The target is a DUF86 domain-containing protein from Methanocorpusculaceae.

Target sequence: MSRSAEIISRLEDMAEQMEHILSVVQPITFEEFLGNYVYSAAVIRFFEVTGEAAKNIPDAVRNLYPEIPWKELSGFRDVLIHQYPKVNLRMVWNFAVNDVPSLHENILKALFDLRK

Starting minibinder sequence: MKKRSEVARRFLYRFLLELAPNFDDDSEKFEKALASGDAKALEKIIEEQYDDDDEFIKNLMKEYVKEYLEDAQ

Computed backbone of the complex, before any changes:
């Protein structure tokens, strides 16, 4: 697999995880998120996979897309692992609702640019 | 070290606020210090509010605060 194809695959992984996050959080309230471990555990896992994929994007590519918070995405994965099993669910919810929509858009723009 | 875009910098700001200490007065103090770029106040809050046993989060916070303040220049 070429280096370009690997980068695109990792960005596709990130986009897919963000779509999963949105599909869980958009139709529910925080109270429903907090009260249902299936939702919260799933969203935590989706963020962990996102951060792992971001960790594997080389600096040359990161520099092309400075709107994407590469270090913070991988850092958030590290925070979630550190906090396990008592992850701060308010924090997870806030990122999912407030930040993932624009993150997802920026990933899709990077994919569109790289696929040309 | 390449400077973050405004979008990425806003995410870093929110990332720091979500990780910040959540004592009543301490979160307001942290947000005010971050908005004003008061590096000494930020380091003092981090050292005072995170236990030495939580070295991972303390070091992560210090690193990201430093980067946030450097991007503002």
């Amino acid at each position: 697999m070429s280096r370009s194809a690997e980068i695109i695959s990792r960005l596709e992984d990130m986009a897919e995880q963000m779509e999963h996050i949105l599909s869980v959080v958009q139709p529910i309230t925080f109270e429903e998120f907090l009260g249902n471990y299936v939702y919260s555990a799933a969203v935590i896992r989706f963020f962990e996979v996102t951060g792992e994929a971001a960790k594997n994007i080389p600096d040359a590519v990161r520099n092309l897309y400075p709107e994407i918070p590469w270090k913070e995405l991988s850092g958030f994965r590290d925070v979630l692992i550190h906090q396990y099993p008592k992850v701060n669910l308010r924090m997870v919810w806030n990122f999912a609702v407030n930040d993932v929509p624009s993150l997802h858009e920026n990933i899709l723009k990077a994919l569109f640019d790289l696929r040309k | 070290m390449k400077k973050r875009s405004e979008v990425a910098r806003r995410f870093l700001y929110r990332f720091l606020l979500e990780l910040a200490p959540n004592f009543d007065d301490d979160s307001e103090k942290f947000e005010k210090a971050l908005a004003s770029g008061d590096a000494k106040a930020l380091e003092k809050i981090i050292e005072e509010q995170y236990d030495d046993d939580d070295e991972f989060i303390k070091n992560l916070m210090k690193e990201y605060v430093k980067e946030y303040l450097e991007d503002a220049q």

Every structure and binding outcome described here comes from computational prediction, not from measurement.

Problem. What happens when the binder's arginine 4 changes to lysine and phenylalanine 15 to leucine?

Solution. Predicted affinity decreases sharply, and no reliable complex emerges. Originally, loop residue Arg4 forms a salt bridge with target Glu72, while Phe15 in helix 1 packs against target Glu72, Phe76 and Phe95. Lysine retains the charge and leucine the hydrophobicity, but both alter the shape. This mutant cannot separate their effects.

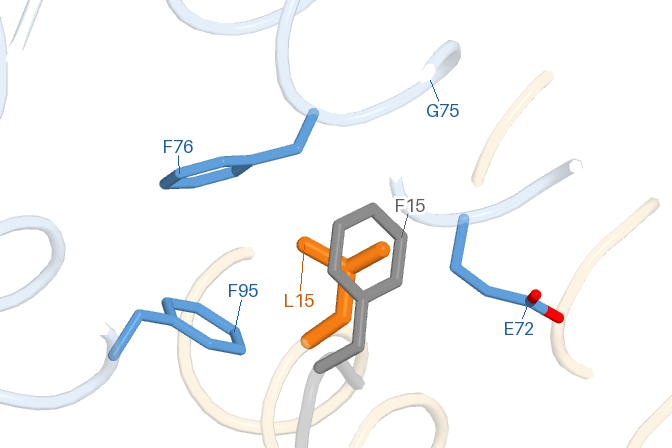
Phenylalanine 15 to leucine near Glu72, Phe76 and Phe95, with the old side chain gray, the new orange and target residues blue. Only one of the repeated predictions is pictured each time, with dashes for its possible hydrogen bonds; the text follows the consensus of the predictions, so the two can differ.

Problem. How does the incumbent, still the starting design, respond to alanine 8 to isoleucine with phenylalanine 11 to valine?

Solution. The pair is predicted to be very harmful, leaving the binder's placement uncertain. In helix 1, Ala8 lies against target Glu67, and Phe11 spans target Pro69, Glu72, Phe95, Asp99 and Leu103. Isoleucine may crowd the first site, and valine may underfill the second.

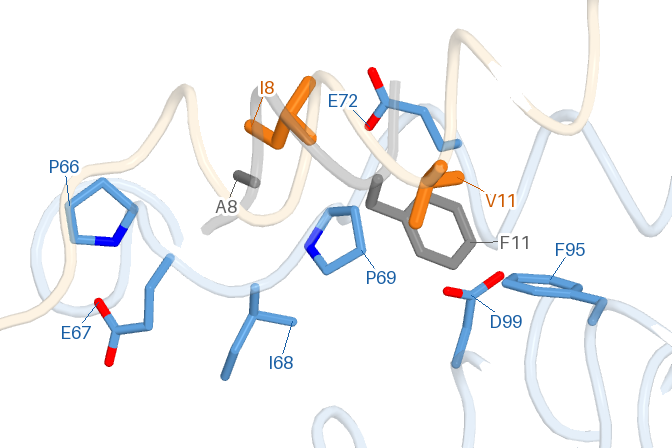
Phenylalanine 11 to valine and alanine 8 to isoleucine near target Glu67, Pro69 and Phe95.

Problem. What follows from leucine 12 to glutamine, aspartate 54 to asparagine, phenylalanine 56 to methionine and glutamate 67 to leucine?

Solution. Predicted affinity decreases greatly, with no dependable bound structure. In the incumbent, Leu12 touches target Glu72, and Asp54 grazes target His82. In helix 4, Phe56 covers target Asp78, Val79 and His82, and the binder's Glu67 pairs with target Lys71. Removing that ring or that charge could be costly, although neither is tested alone.

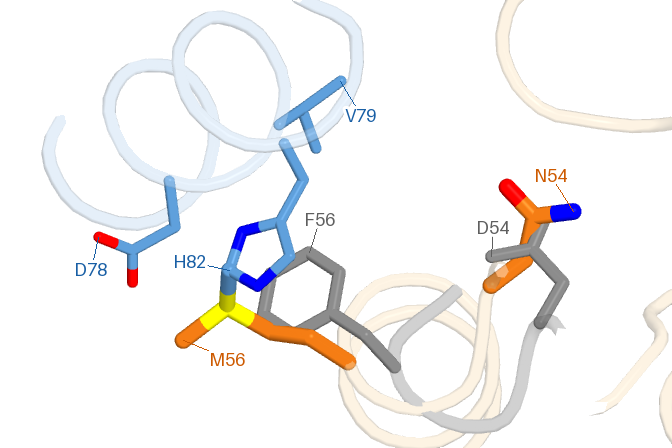
Phenylalanine 56 to methionine and aspartate 54 to asparagine beside target Asp78, Val79 and His82.

Problem. What does arginine 14 to leucine do by itself?

Solution. It is predicted to be severely harmful, and the model cannot place the binder confidently. Arg14 in helix 1 packs against target Asp99 and forms a salt bridge with it. Short, uncharged leucine cannot complement that carboxylate, which probably explains the loss.

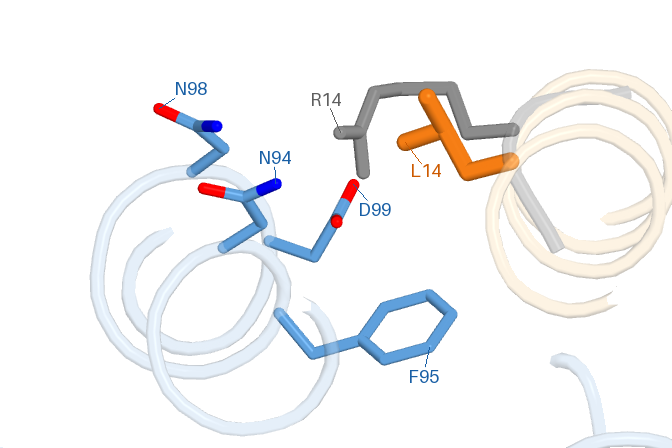
Arginine 14 to leucine, superimposed on the incumbent's pose, near target Phe95 and Asp99.

Problem. How does isoleucine 57 to methionine fare?

Solution. Predicted affinity increases, and this mutant becomes the incumbent. Both side chains reach from helix 4 to target Val79 and His82, so the contacts do not explain the gain. Unbranched, flexible methionine may simply settle there more easily.

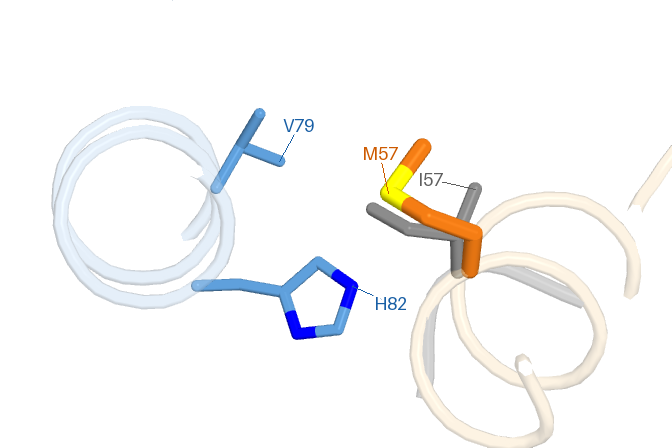
Isoleucine 57 to methionine beside target Val79 and His82.

Problem. With Met57 in place, what is the effect of arginine 14 to tyrosine?

Solution. A large decrease in affinity is predicted, again without a trustworthy pose. Tyrosine offers bulk and a hydroxyl but cannot reproduce the salt bridge to target Asp99. Together with the leucine result, this suggests that positive charge matters here.

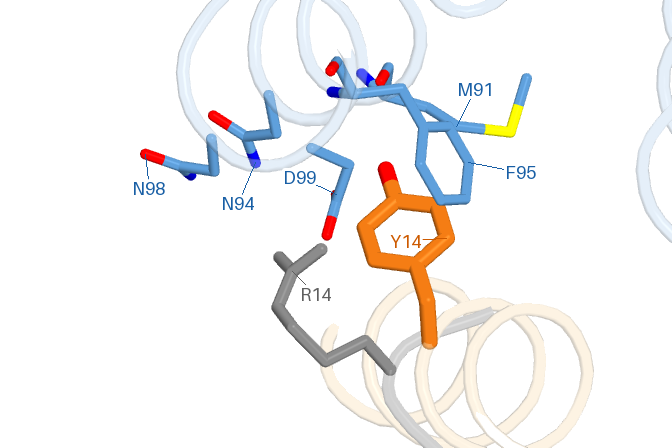
Arginine 14 to tyrosine, overlaid on the incumbent's pose, near target Phe95 and Asp99.

Problem. What comes of arginine 4 to alanine, serine 5 to tyrosine, alanine 8 to leucine and phenylalanine 56 to histidine?

Solution. The combination is predicted to be very harmful, and the binding arrangement is unresolved. Arg4's charge for target Glu72 disappears. Larger side chains replace Ser5, which hydrogen-bonds to the backbone of target Pro66, and Ala8, which touches target Glu67. A more polar ring replaces the one covering target Val79. Any of these could contribute.

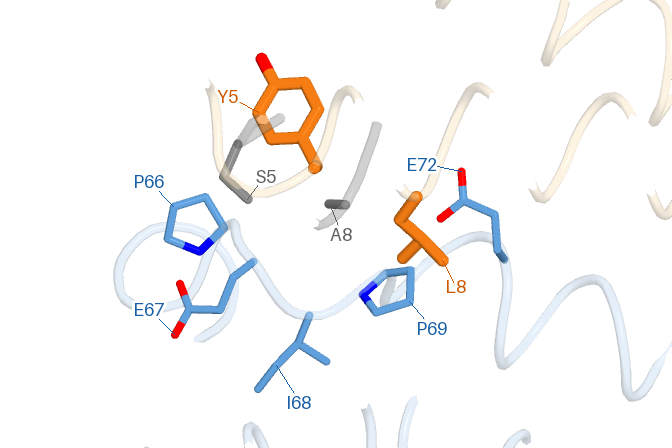
Alanine 8 to leucine and serine 5 to tyrosine, placed on the incumbent's pose, near target Pro66 and Glu67.

Problem. What about phenylalanine 15 to asparagine, glutamate 18 to leucine, leucine 60 to asparagine and glutamate 67 to alanine?

Solution. Predicted affinity decreases steeply, and no convincing complex forms. Polar asparagines seem ill suited to replace Phe15 against target Phe76 and Phe95, or Leu60 against target Val79. The other mutations remove the carboxylates that bond with target Asn94 and Lys71. Their individual costs are unknown.

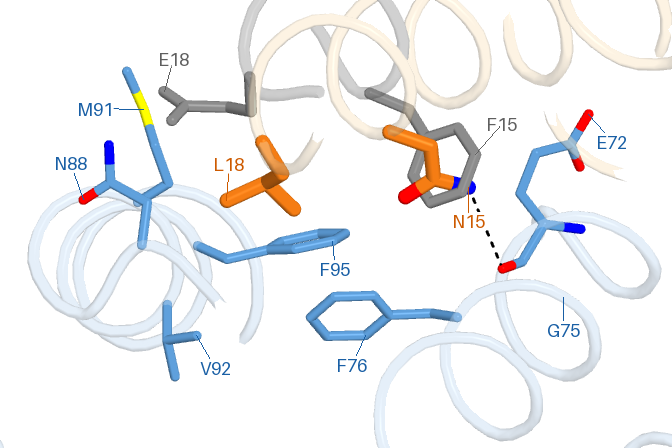
Glutamate 18 to leucine and phenylalanine 15 to asparagine near target Phe76, Met91 and Phe95.

Problem. How does phenylalanine 15 to valine compare with the incumbent?

Solution. Predicted affinity decreases greatly. Valine still touches target Glu72 and Phe95 but misses Phe76. Helix 4 also suffers: Met57 and Leu60 leave target Val79, and Tyr64 loses its hydrogen bond to the backbone of target Lys71. The ring may help seat both helices.

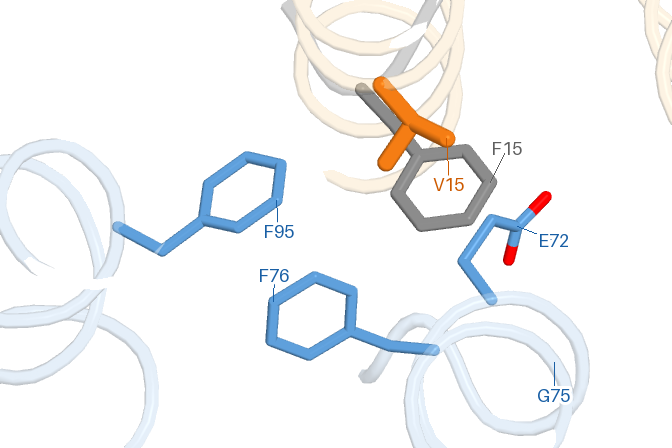
Phenylalanine 15 to valine among target Glu72, Phe76 and Phe95.

Problem. And phenylalanine 15 to leucine alone?

Solution. This too is predicted to be very harmful. Leucine keeps the ring's partners, and Ala8 and Glu18 gain contacts with target Pro69 and Met91, respectively. Yet the same helix 4 contacts vanish as with valine, suggesting that the ring's size and flatness matter. This mutation could by itself account for the first mutant's decline.

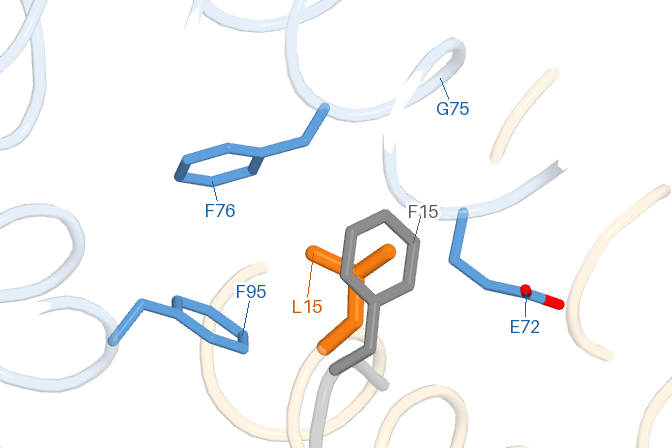
Phenylalanine 15 to leucine among target Glu72, Phe76 and Phe95.

Problem. What results from lysine 2 to tyrosine, serine 5 to glycine, valine 7 to glutamine and tyrosine 64 to histidine?

Solution. The set is predicted to be helpful and joins Met57 in a new incumbent. Gly5 bonds backbone to backbone with target Pro66. Gln7 keeps valine's packing on target Glu67, bonds to it through the backbone, and adds a hydrogen bond to target Asn106. Glu6 and Ala8 also gain backbone hydrogen bonds to target Glu67.

This network may outweigh the losses: His64 retains tyrosine's contact with target Glu72 but not Lys71, and Tyr2 has no consistent partner where lysine brushed target Asn63. No single mutation can be credited.

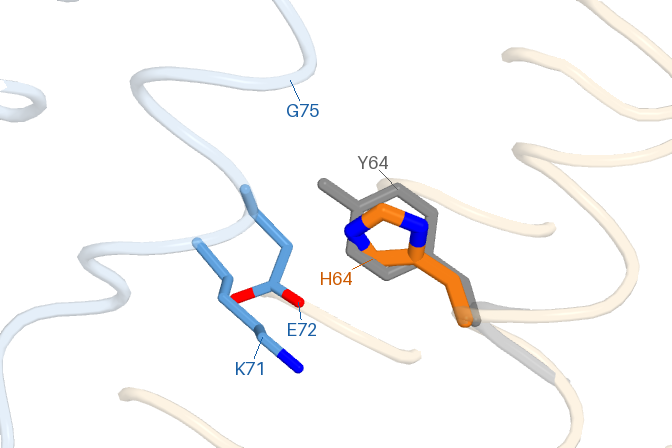
Tyrosine 64 to histidine near target Lys71 and Glu72.

Problem. How do lysine 3 to asparagine and phenylalanine 11 to histidine affect this incumbent?

Solution. Predicted affinity decreases. Position 3 only skims target Pro66 either way. His11 gains hydrogen bonds to target Asp99 and Ser102 but gives up Glu72 and Phe95, while Arg14 packs less against Asp99. The polar bonds probably fail to repay the lost packing.

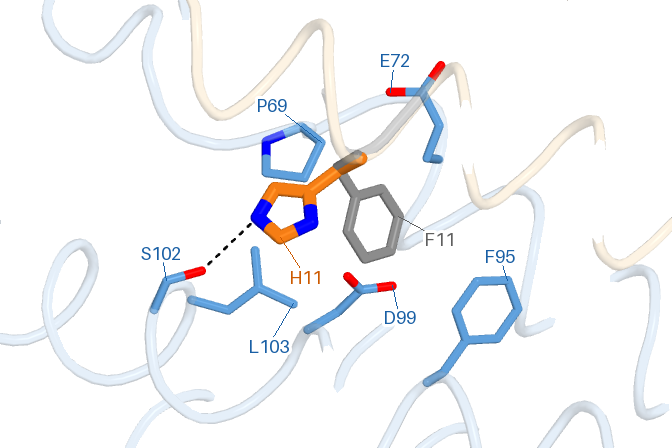
Phenylalanine 11 to histidine near target Phe95, Asp99 and Ser102.

Problem. What is expected of leucine 12 to tyrosine with leucine 19 to isoleucine?

Solution. Predicted affinity decreases sharply. Tyr12 still touches target Glu72, while Ile19 keeps target Val79 but loses Met91. Although His64 reaches target Lys71, Ala8 loses its backbone bond, and Arg14 and Phe56 lose packing. Extra bulk or altered branching may shift helix 1.

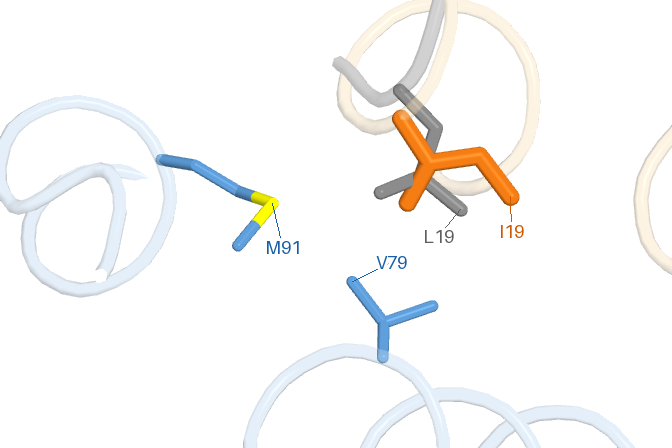
Leucine 19 to isoleucine beside target Val79 and Met91.

Problem. What do glutamine 7 to histidine and alanine 8 to lysine accomplish?

Solution. They are predicted to be very harmful. Both still pack against target Glu67, but their hydrogen bonds disappear, as do Gly5's backbone bond and the salt bridges from binder Arg4 and Glu67. Lysine forms no salt bridge despite the nearby acid. The larger side chains may pry the binder from the target's loop.

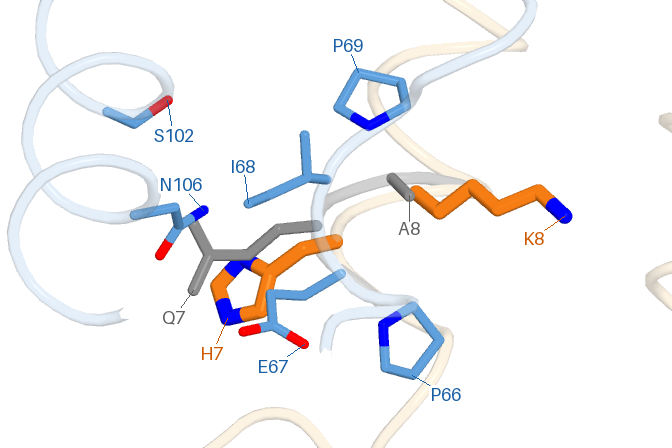
Alanine 8 to lysine and glutamine 7 to histidine near target Glu67, Pro69 and Asn106.

Problem. What does leucine 60 to alanine do?

Solution. The mutation is predicted to be harmful. Alanine cannot maintain leucine's reach from helix 4 to target Val79, while Phe15 loses target Gly75 and Leu19 loses target Met91. Leu60 apparently supports the surrounding hydrophobic packing.

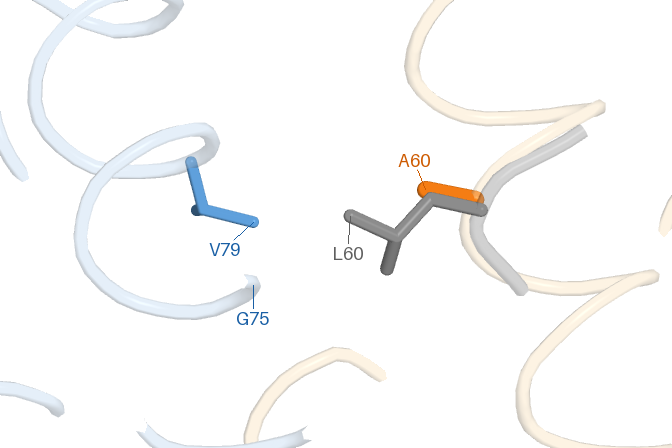
Leucine 60 to alanine near target Gly75 and Val79.

Problem. How does leucine 12 to alanine perform with glutamate 63 to aspartate?

Solution. Predicted affinity increases, and both mutations are kept. Ala12 still touches target Glu72, Asp63 preserves the salt bridge to target Lys71, and His64 gains packing on that lysine. Shorter side chains may allow a closer fit, though their contributions cannot be separated.

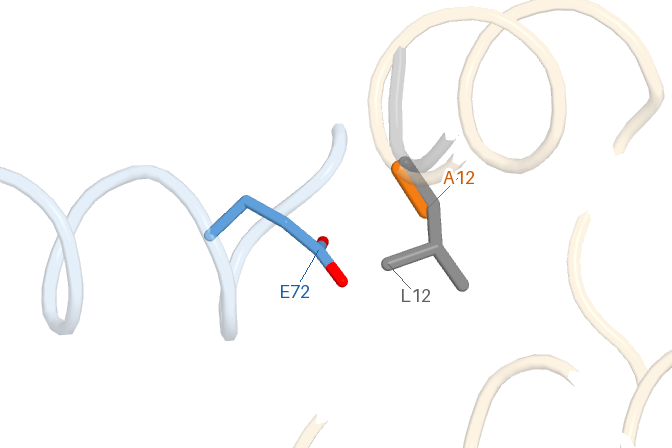
Leucine 12 to alanine beside target Glu72.

This mutant is the best overall, with a confidently modelled interface and far higher predicted affinity than the start. It carries the new residues Tyr2, Gly5, Gln7, Ala12, Met57, Asp63 and His64.

Final sequence: MYKRGEQARRFAYRFLLELAPNFDDDSEKFEKALASGDAKALEKIIEEQYDDDDEFMKNLMKDHVKEYLEDAQ

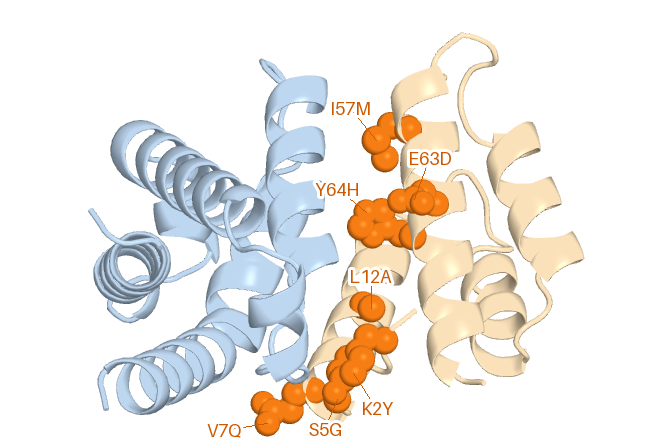
The final complex, with the target pale blue, the binder pale orange and side chains differing from the start as orange spheres.

Against this target, the predictions favor phenylalanines at binder positions 11 and 15, covering the surface around target Pro69, Phe76, Phe95 and Leu103. Hydrophobic Leu19, Phe56, Met57 and Leu60 suit the patch around target Val79, His82 and Met91. They also favor complementary charges: Arg14 for target Asp99 and, less directly tested, Arg4 for target Glu72 and acids at binder positions 63 and 67 for target Lys71.

Small residues at 5 and 8, with glutamine at 7, appear to allow backbone hydrogen bonds to the target's Pro66–Glu67 loop, and alanine suffices at 12. The predictions argue against shrinking the phenylalanines or Leu60, making them polar, removing Arg14's charge, or adding bulk beside that loop.